# Substitutions in a minibinder against a Fibrobacterota response regulator

A surface that mixes hydrophobic side chains, charges of both signs and exposed backbone poses a difficult chemical problem: a binder must cover the nonpolar parts without leaving buried polar groups unpaired. The site examined here was such a surface, formed by helices and loops of a response regulator from Fibrobacterota. All structures and binding effects described here were computed, not measured.

Target sequence, possibly a single domain of the protein: MNTPPKILIIDDSHDALDMLEIMLYKEYDIMTSLNGFDGLKRAEEETPDLIITDIMMPVMDGIRLFNNLKKQSKTAHIPVIAVTSFLKKITRRSLRNIGFDAVISKPFDRKLILDTINKILLKAVPVETSNDGPQT

Starting minibinder, 94 residues: MKEIYRVTLKSGDRELEYEAIKDDDILLLSVYNPDFRRGGKQLYIDVRLDDPNVPEAELKEIARLAVHILLSAMDINPEDFDLEGGGLTMTRIQ

The starting design met the target through its first helix, its fourth strand and nearby loops. A script chose the substitutions, and each candidate was built from and compared with the reference, the best design up to that point. Target residues are labelled as such throughout, and all others belong to the binder.

## Asp50→Asn + Asn77→Gln

The candidate carrying Asp50→Asn + Asn77→Gln was predicted to bind worse than the starting design. Both residues lay in loops, where Asp50 had formed a salt bridge with target Lys89 and Asn77 had hydrogen-bonded to target Arg64. No reliable complex was obtained, so either the lost charge or the longer amide could have been responsible.

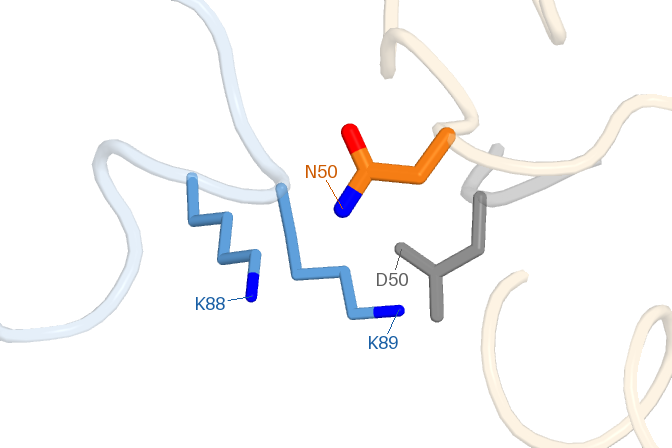
Asp50→Asn overlaid on the earlier pose near target Lys88 and Lys89, with the old side chain gray, the new one orange and target residues blue. Only one of the repeated predictions is pictured each time, with dashes for its possible hydrogen bonds; the text follows the consensus of the predictions, so the two can differ.

## Ile4→Thr + Asp80→Glu

Ile4→Thr + Asp80→Glu left predicted binding about the same and was not kept. Neither position 4, in the first strand, nor position 80, in a loop, touched the target consistently before or after the change.

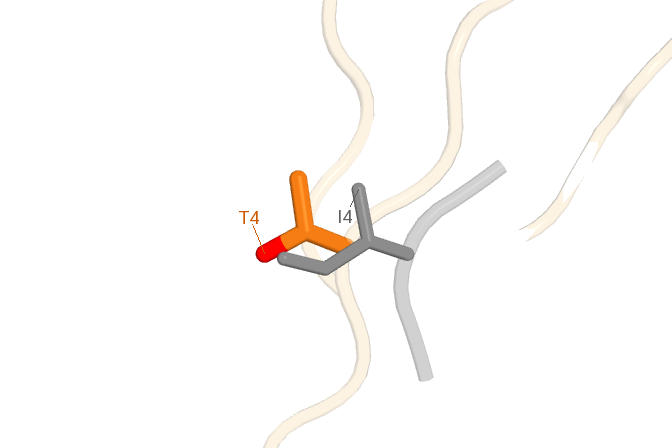
Ile4→Thr, with no target residue close enough to be drawn.

## Asn77→Ile + Glu79→Asp

With Asn77→Ile + Glu79→Asp, the binder was predicted to bind far worse. Asn77 had rested against target Arg64 and hydrogen-bonded to it, while nearby Glu79 only grazed target Val59. Isoleucine's side chain cannot form that bond, which offered a plausible explanation, but the candidate could not be placed with confidence and the substitutions were not separated.

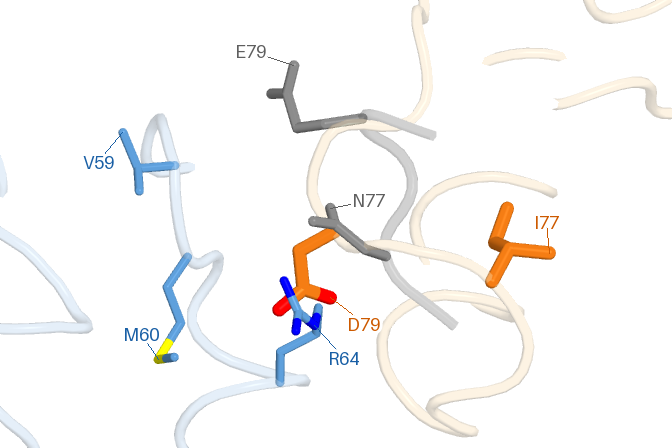
Asn77→Ile + Glu79→Asp overlaid on the earlier pose, with target Val59, Met60 and Arg64.

## Arg37→Val + Leu43→Thr

The Arg37→Val + Leu43→Thr candidate was predicted to bind about as well as the reference, which was retained. Loop residues Arg37 and Leu43 had touched target Lys70 and, faintly, target Asn97, respectively, and their replacements made no steady contact. Hydrogen bonds from Lys41, Gln42 and Tyr44 to target Asn97 also disappeared, while Ile69 gained contact with target Leu95. The loop's original contacts may have contributed little, or the new packing may have offset them.

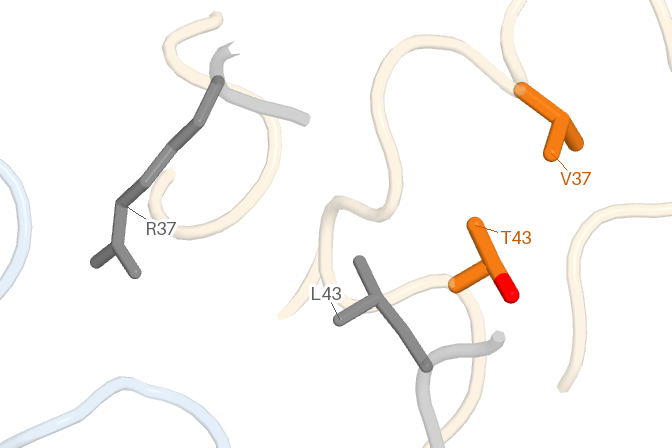
Arg37→Val + Leu43→Thr, with the old binder overlaid on the new pose and no target residue near enough to draw.

## Asp46→Glu + Arg48→Ser

Asp46→Glu + Arg48→Ser made no appreciable difference to predicted binding and was not carried forward. In the fourth strand, Glu46 preserved the backbone pairing with target Thr91 and the salt bridge to target Arg93, and Ser48 still paired with the backbone of target Lys89. The strand probably tolerated new side chains because its pairing relied on main-chain atoms.

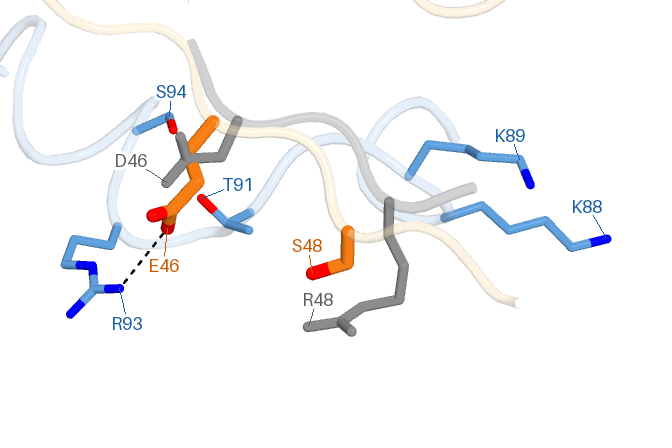
Asp46→Glu + Arg48→Ser beside target Lys88, Lys89, Thr91, Arg93 and Ser94.

## Leu27→Gly + Asp35→Gly

The candidate with Leu27→Gly + Asp35→Gly was predicted to bind better and became the reference. Neither position 27, in the third strand, nor loop position 35 made steady target contact in either design. Instead, Arg38 gained hydrogen bonds to target Asn67 and the backbone of target Ile98, and also lay against that isoleucine. Lys41 and Gln42 lost their bonds to target Asn97. Glycine permits unusual backbone angles, so one or both substitutions may have let the loop bring Arg38 into place.

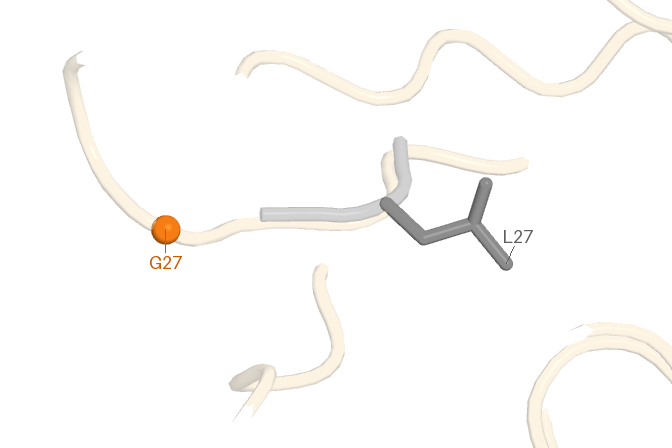
Leu27→Gly, with the old binder overlaid on the new pose and no target residue within drawing range.

## Arg38→Lys + Ser72→Arg

After Arg38→Lys + Ser72→Arg, predicted binding was essentially unchanged, and the reference stood. Lys38 kept the bond to target Asn67 but no longer reached target Ile98. In the helix, Arg72 replaced serine's hydrogen bond to target Asp61 with a salt bridge, at the price of placing positive charge near target Arg64. Leu65, His68 and Ile69 lost packing while Gln42 and Tyr44 gained hydrogen bonds, so gains and losses may have cancelled.

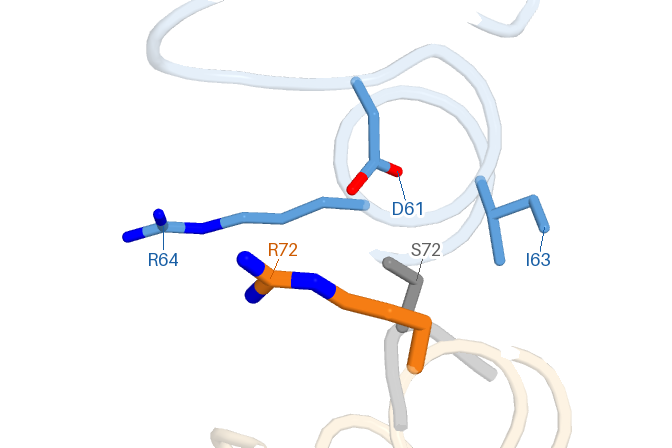
Ser72→Arg with target Asp61, Ile63 and Arg64.

## Ser72→Met + Asn77→His

Ser72→Met + Asn77→His gave a candidate predicted to bind worse. Met72 lay against target Asp61 and Ile63, but the position's hydrogen bonds to target Asp61 and Asn67 were gone. His68 also parted from target Met56, and Ile69 from target Ile63, suggesting that a long side chain disturbed the seating of the helix. Gains elsewhere, including a hydrogen bond from His77 to target Arg64, apparently did not compensate.

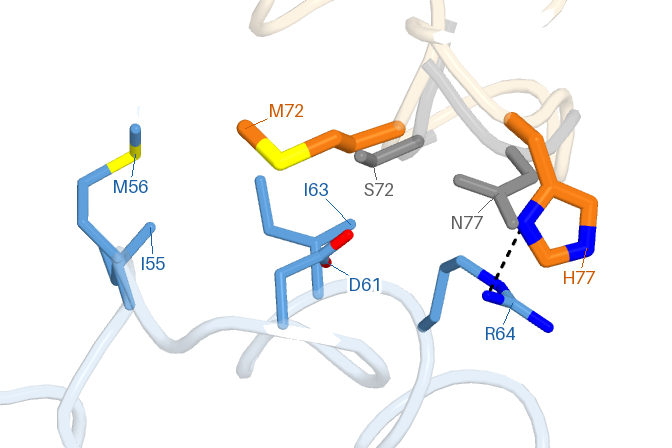
Ser72→Met + Asn77→His with target Ile55, Met56, Asp61, Ile63 and Arg64.

## Leu43→Lys + Pro78→Tyr

The binder bearing Leu43→Lys + Pro78→Tyr was predicted to bind far worse. Leu43 had rested on target Asn97, and Pro78 had lightly touched target Asp61 and Arg64. Adding charge at a packing position or removing proline's restraint on its loop could each have been costly, but there was no dependable pose from which to judge.

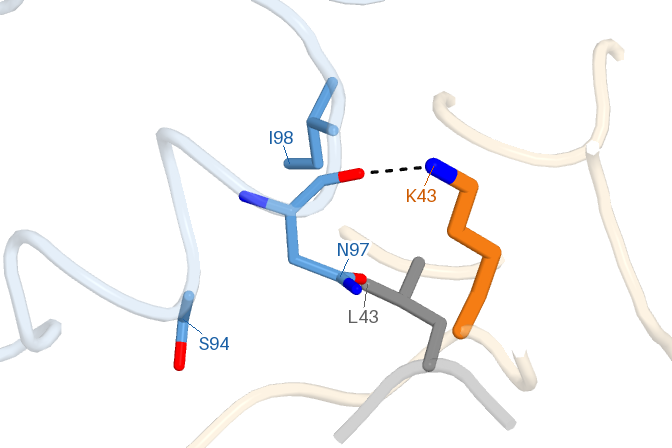
Leu43→Lys near target Ser94, Asn97 and Ile98.

## Arg38→Glu + Ile69→Ala

Far worse binding was predicted for Arg38→Glu + Ile69→Ala. Arg38 had linked target Asn67 and Ile98, while Ile69, in the helix, had covered target Ile63 and Ile90. Glutamate cannot donate hydrogen bonds as arginine does, and alanine offers much less nonpolar surface than isoleucine. Either loss could have mattered, and the candidate's placement was too uncertain to show new contacts.

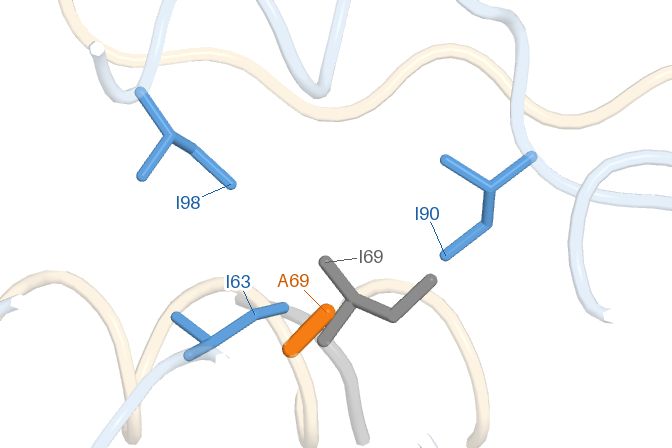
Ile69→Ala with target Ile63, Ile90 and Ile98.

## Ile4→Thr + Gly39→Asn

The Ile4→Thr + Gly39→Asn candidate was predicted to bind far better, and both substitutions entered the reference. Thr4 had no steady target contact. Asn39 brushed target Asn97 and Ile98, which glycine had not, and Leu43 gained packing against target Ile98.

Ile4→Thr had earlier been part of a neutral pair, which hinted at a role for Asn39, although no candidate isolated it. Replacing glycine may have steadied the loop next to Arg38, but the modest new contacts did not explain so large a gain.

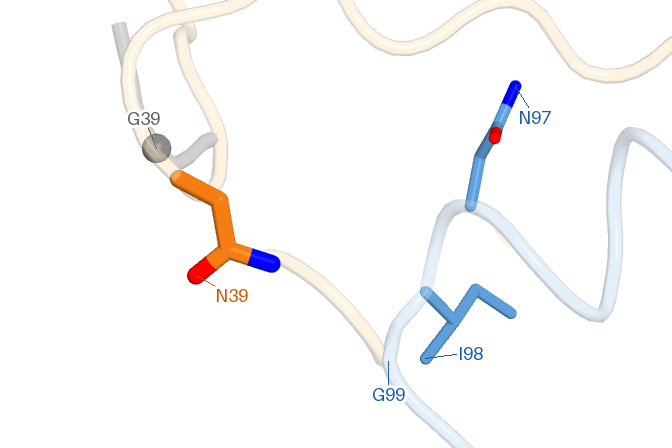
Gly39→Asn beside target Asn97, Ile98 and Gly99.

## Arg38→Asn + Tyr44→Phe

With Arg38→Asn + Tyr44→Phe, the design was predicted to bind far worse. The shorter Asn38 bonded to the backbone of target Asn97 and Ile98 but lost arginine's bond to target Asn67 and its packing on target Ile98. Phe44 only skimmed target Ser94, to which the Tyr44 backbone had hydrogen-bonded. Asp75 also let go of target Asn67, so a weaker hold around that residue may have contributed.

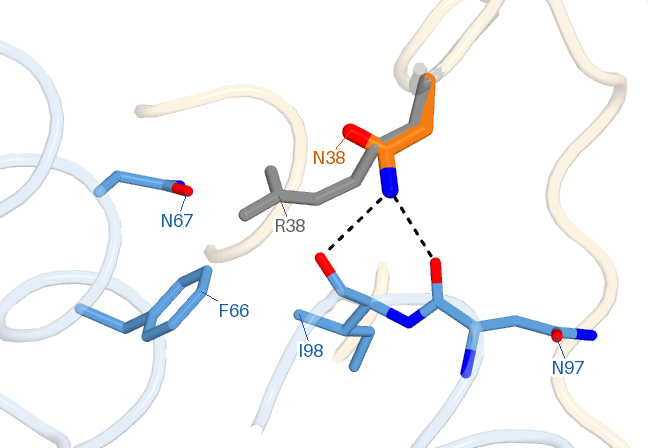
Arg38→Asn with target Phe66, Asn67, Asn97 and Ile98.

## Ile45→Gln + Asp75→Pro

Ile45→Gln + Asp75→Pro produced a candidate predicted to bind much worse, with no trustworthy pose. Ile45, in the fourth strand, had packed against target Ile90. Loop residue Asp75 had hydrogen-bonded to target Asn67 and formed a salt bridge with target Lys71. Glutamine made a hydrophobic position polar, while proline removed a charge and restricted the backbone, and either could have accounted for the result.

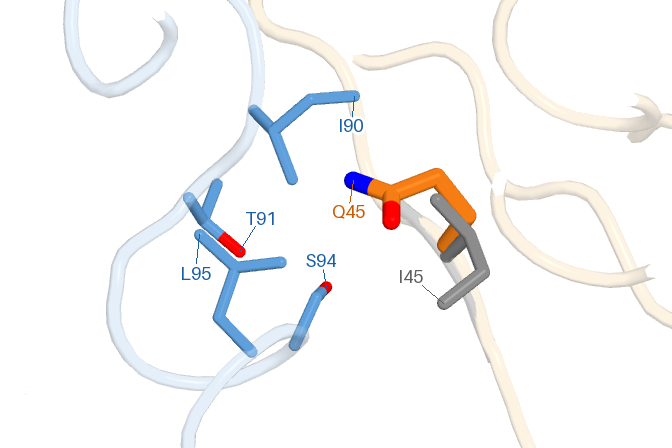
Ile45→Gln overlaid on the earlier pose, with target Ile90, Thr91, Ser94 and Leu95.

## Leu28→Ile + Ile76→Met

The candidate carrying Leu28→Ile + Ile76→Met was predicted to bind far worse. Before and after, position 28 made only marginal contact with target Thr91, as did position 76 with target Arg64. The salt bridge between Asp50 and target Lys89 was lost, perhaps through altered packing within the binder, but contacts at the substituted positions did not explain the decline.

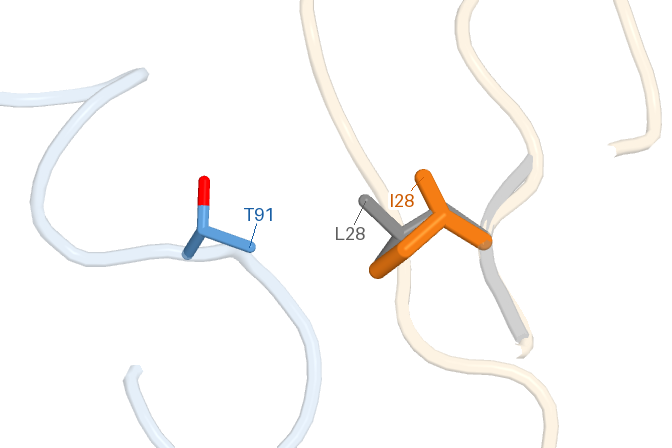
Leu28→Ile near target Thr91.

## Tyr18→Phe + Ile62→Ala

Tyr18→Phe + Ile62→Ala yielded a design predicted to bind better, and it replaced the reference. Position 18, in the second strand, and position 62, in the first helix, had no steady target contact before or after. The contacts therefore gave no explanation, although removing a hydroxyl and some bulk might have adjusted the binder's own fold.

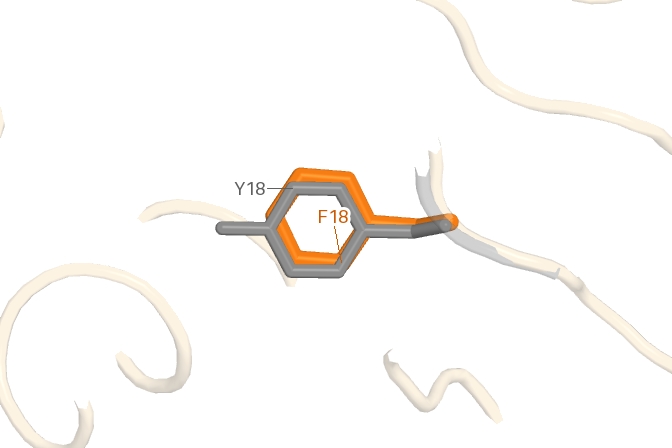
Tyr18→Phe, with no target residue close enough to appear.

## Ser72→Lys + Ile76→Val

For Ser72→Lys + Ile76→Val, binding was predicted to be far worse. Lys72 exchanged serine's hydrogen bond to target Asp61 for a salt bridge, but positions 72, 76 and 77 all lost contact with target Arg64. His68 separated from target Met56, as it had with arginine or methionine at position 72. This recurrence suggested that a small residue there let the helix sit closer.

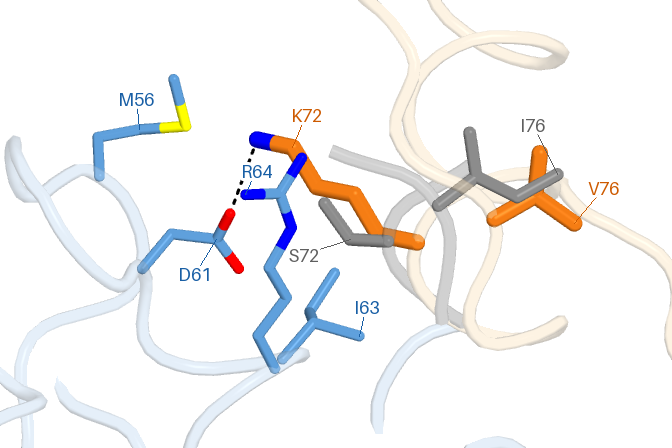
Ser72→Lys + Ile76→Val with target Met56, Asp61, Ile63 and Arg64.

## Leu28→Arg + Arg38→Tyr

The Leu28→Arg + Arg38→Tyr candidate was predicted to bind much worse. Tyr38 reproduced arginine's contacts with target Asn67 and Ile98, and Arg28 met target Thr91 more fully than leucine had. Val47 gained contact with target Lys89, while the Ala73 backbone lost its bond to target Asn67. These changes did not account for the size of the effect, though the new charge at position 28 may have been unwelcome near a basic stretch of the target.

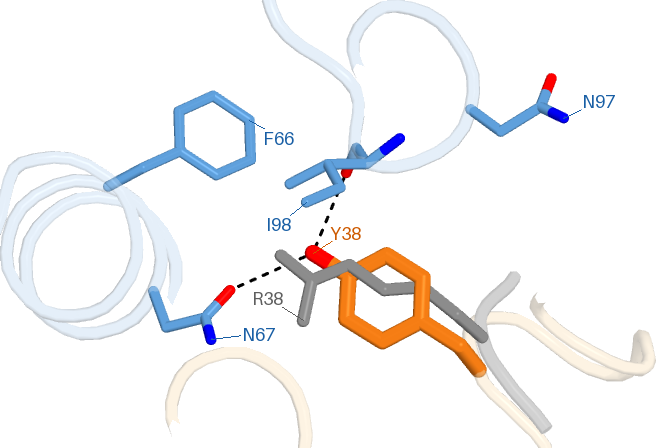
Arg38→Tyr with target Phe66, Asn67, Asn97 and Ile98.

## Leu43→Phe + Pro78→Ser

With Leu43→Phe + Pro78→Ser, the binder was predicted to bind worse. Phe43 lay against target Asn97 and Ile98 as leucine had, whereas Ser78 lost proline's slight contact with target Asp61 and Arg64. Backbone hydrogen bonds from Tyr44 to target Ser94 and from Ala73 to target Asn67 disappeared. The bulkier ring or a looser loop may have shifted the binder.

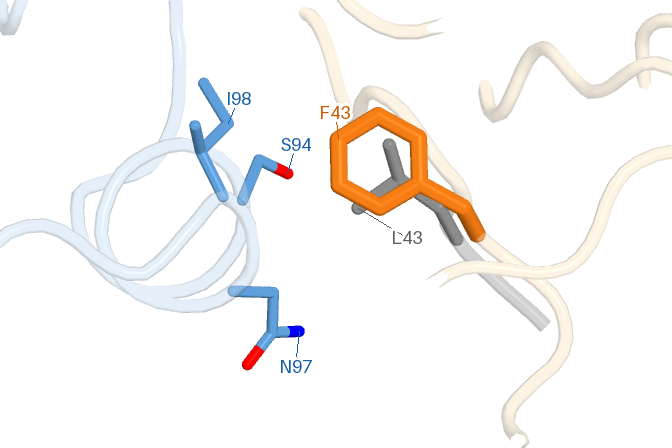
Leu43→Phe beside target Ser94, Asn97 and Ile98.

## Leu43→Glu + Asn77→Lys

Leu43→Glu + Asn77→Lys led to far worse predicted binding. Glu43 lost leucine's packing on target Ile98 and scarcely reached target Asn97. Lys77 stayed against target Arg64 but brought a like charge next to it. Hydrogen bonds from Arg38 to target Asn67 and from Tyr44 to target Ser94 were also lost. Poorer packing and repulsion probably outweighed the gains, which included a salt bridge from Glu79 to target Arg64.

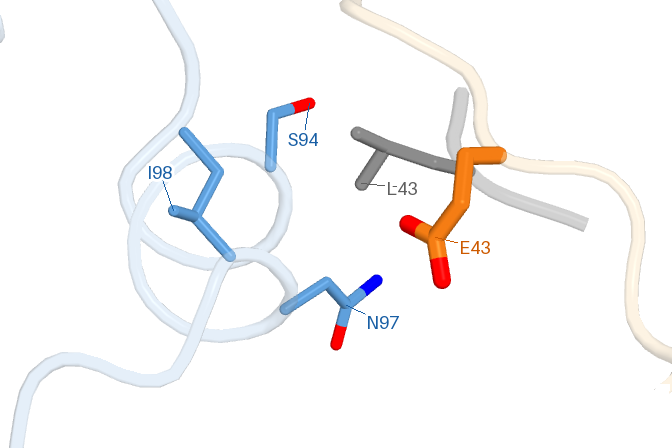
Leu43→Glu with target Ser94, Asn97 and Ile98.

## Ile4→Thr + Tyr18→Phe + Leu27→Gly + Asp35→Gly + Gly39→Asn + Ile62→Ala

The best design overall was the Tyr18→Phe + Ile62→Ala candidate, which inherited Leu27→Gly + Asp35→Gly and Ile4→Thr + Gly39→Asn. It was predicted to bind far better than the starting design, with a confidently modelled interface.

Final sequence: MKETYRVTLKSGDRELEFEAIKDDDIGLLSVYNPGFRRNGKQLYIDVRLDDPNVPEAELKEAARLAVHILLSAMDINPEDFDLEGGGLTMTRIQ

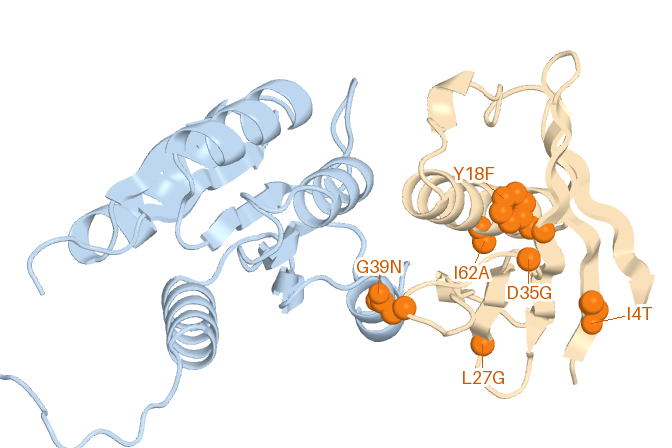
The whole final complex, with the target pale blue, the binder pale orange and side chains that differ from the start as orange spheres.

None of the retained substitutions made more than a glancing target contact, so they probably acted by positioning other residues. Because substitutions came in pairs, preferences at individual positions remained inferences.

Along the helix, the predictions favored hydrophobic Leu65 and Ile69 over target Ile63, Phe86 and Ile90, His68 against target Met56, and a small hydrogen-bonding residue, Ser72, facing target Asp61. Beyond the helix they favored acidic Asp75 at target Asn67 and Lys71, and a short neutral amide, Asn77, beside target Arg64. Strand positions 46 and 48 paired with the backbone of target Thr91 and Lys89 and tolerated the side chains tried, while Asp50 supplied a negative charge for target Lys89. In the loop before that strand, the preference was for a long, positive hydrogen-bond donor at position 38, reaching target Asn67, and an aliphatic Leu43 against target Asn97 and Ile98.

The predictions disfavored pairs that put charge at position 43, removed it from positions 38, 50 or 75, replaced Leu28, Asn77 or Pro78, or reduced the hydrophobic character of Ile45 or Ile69. Long side chains at position 72 were at best neutral, even when they added a salt bridge.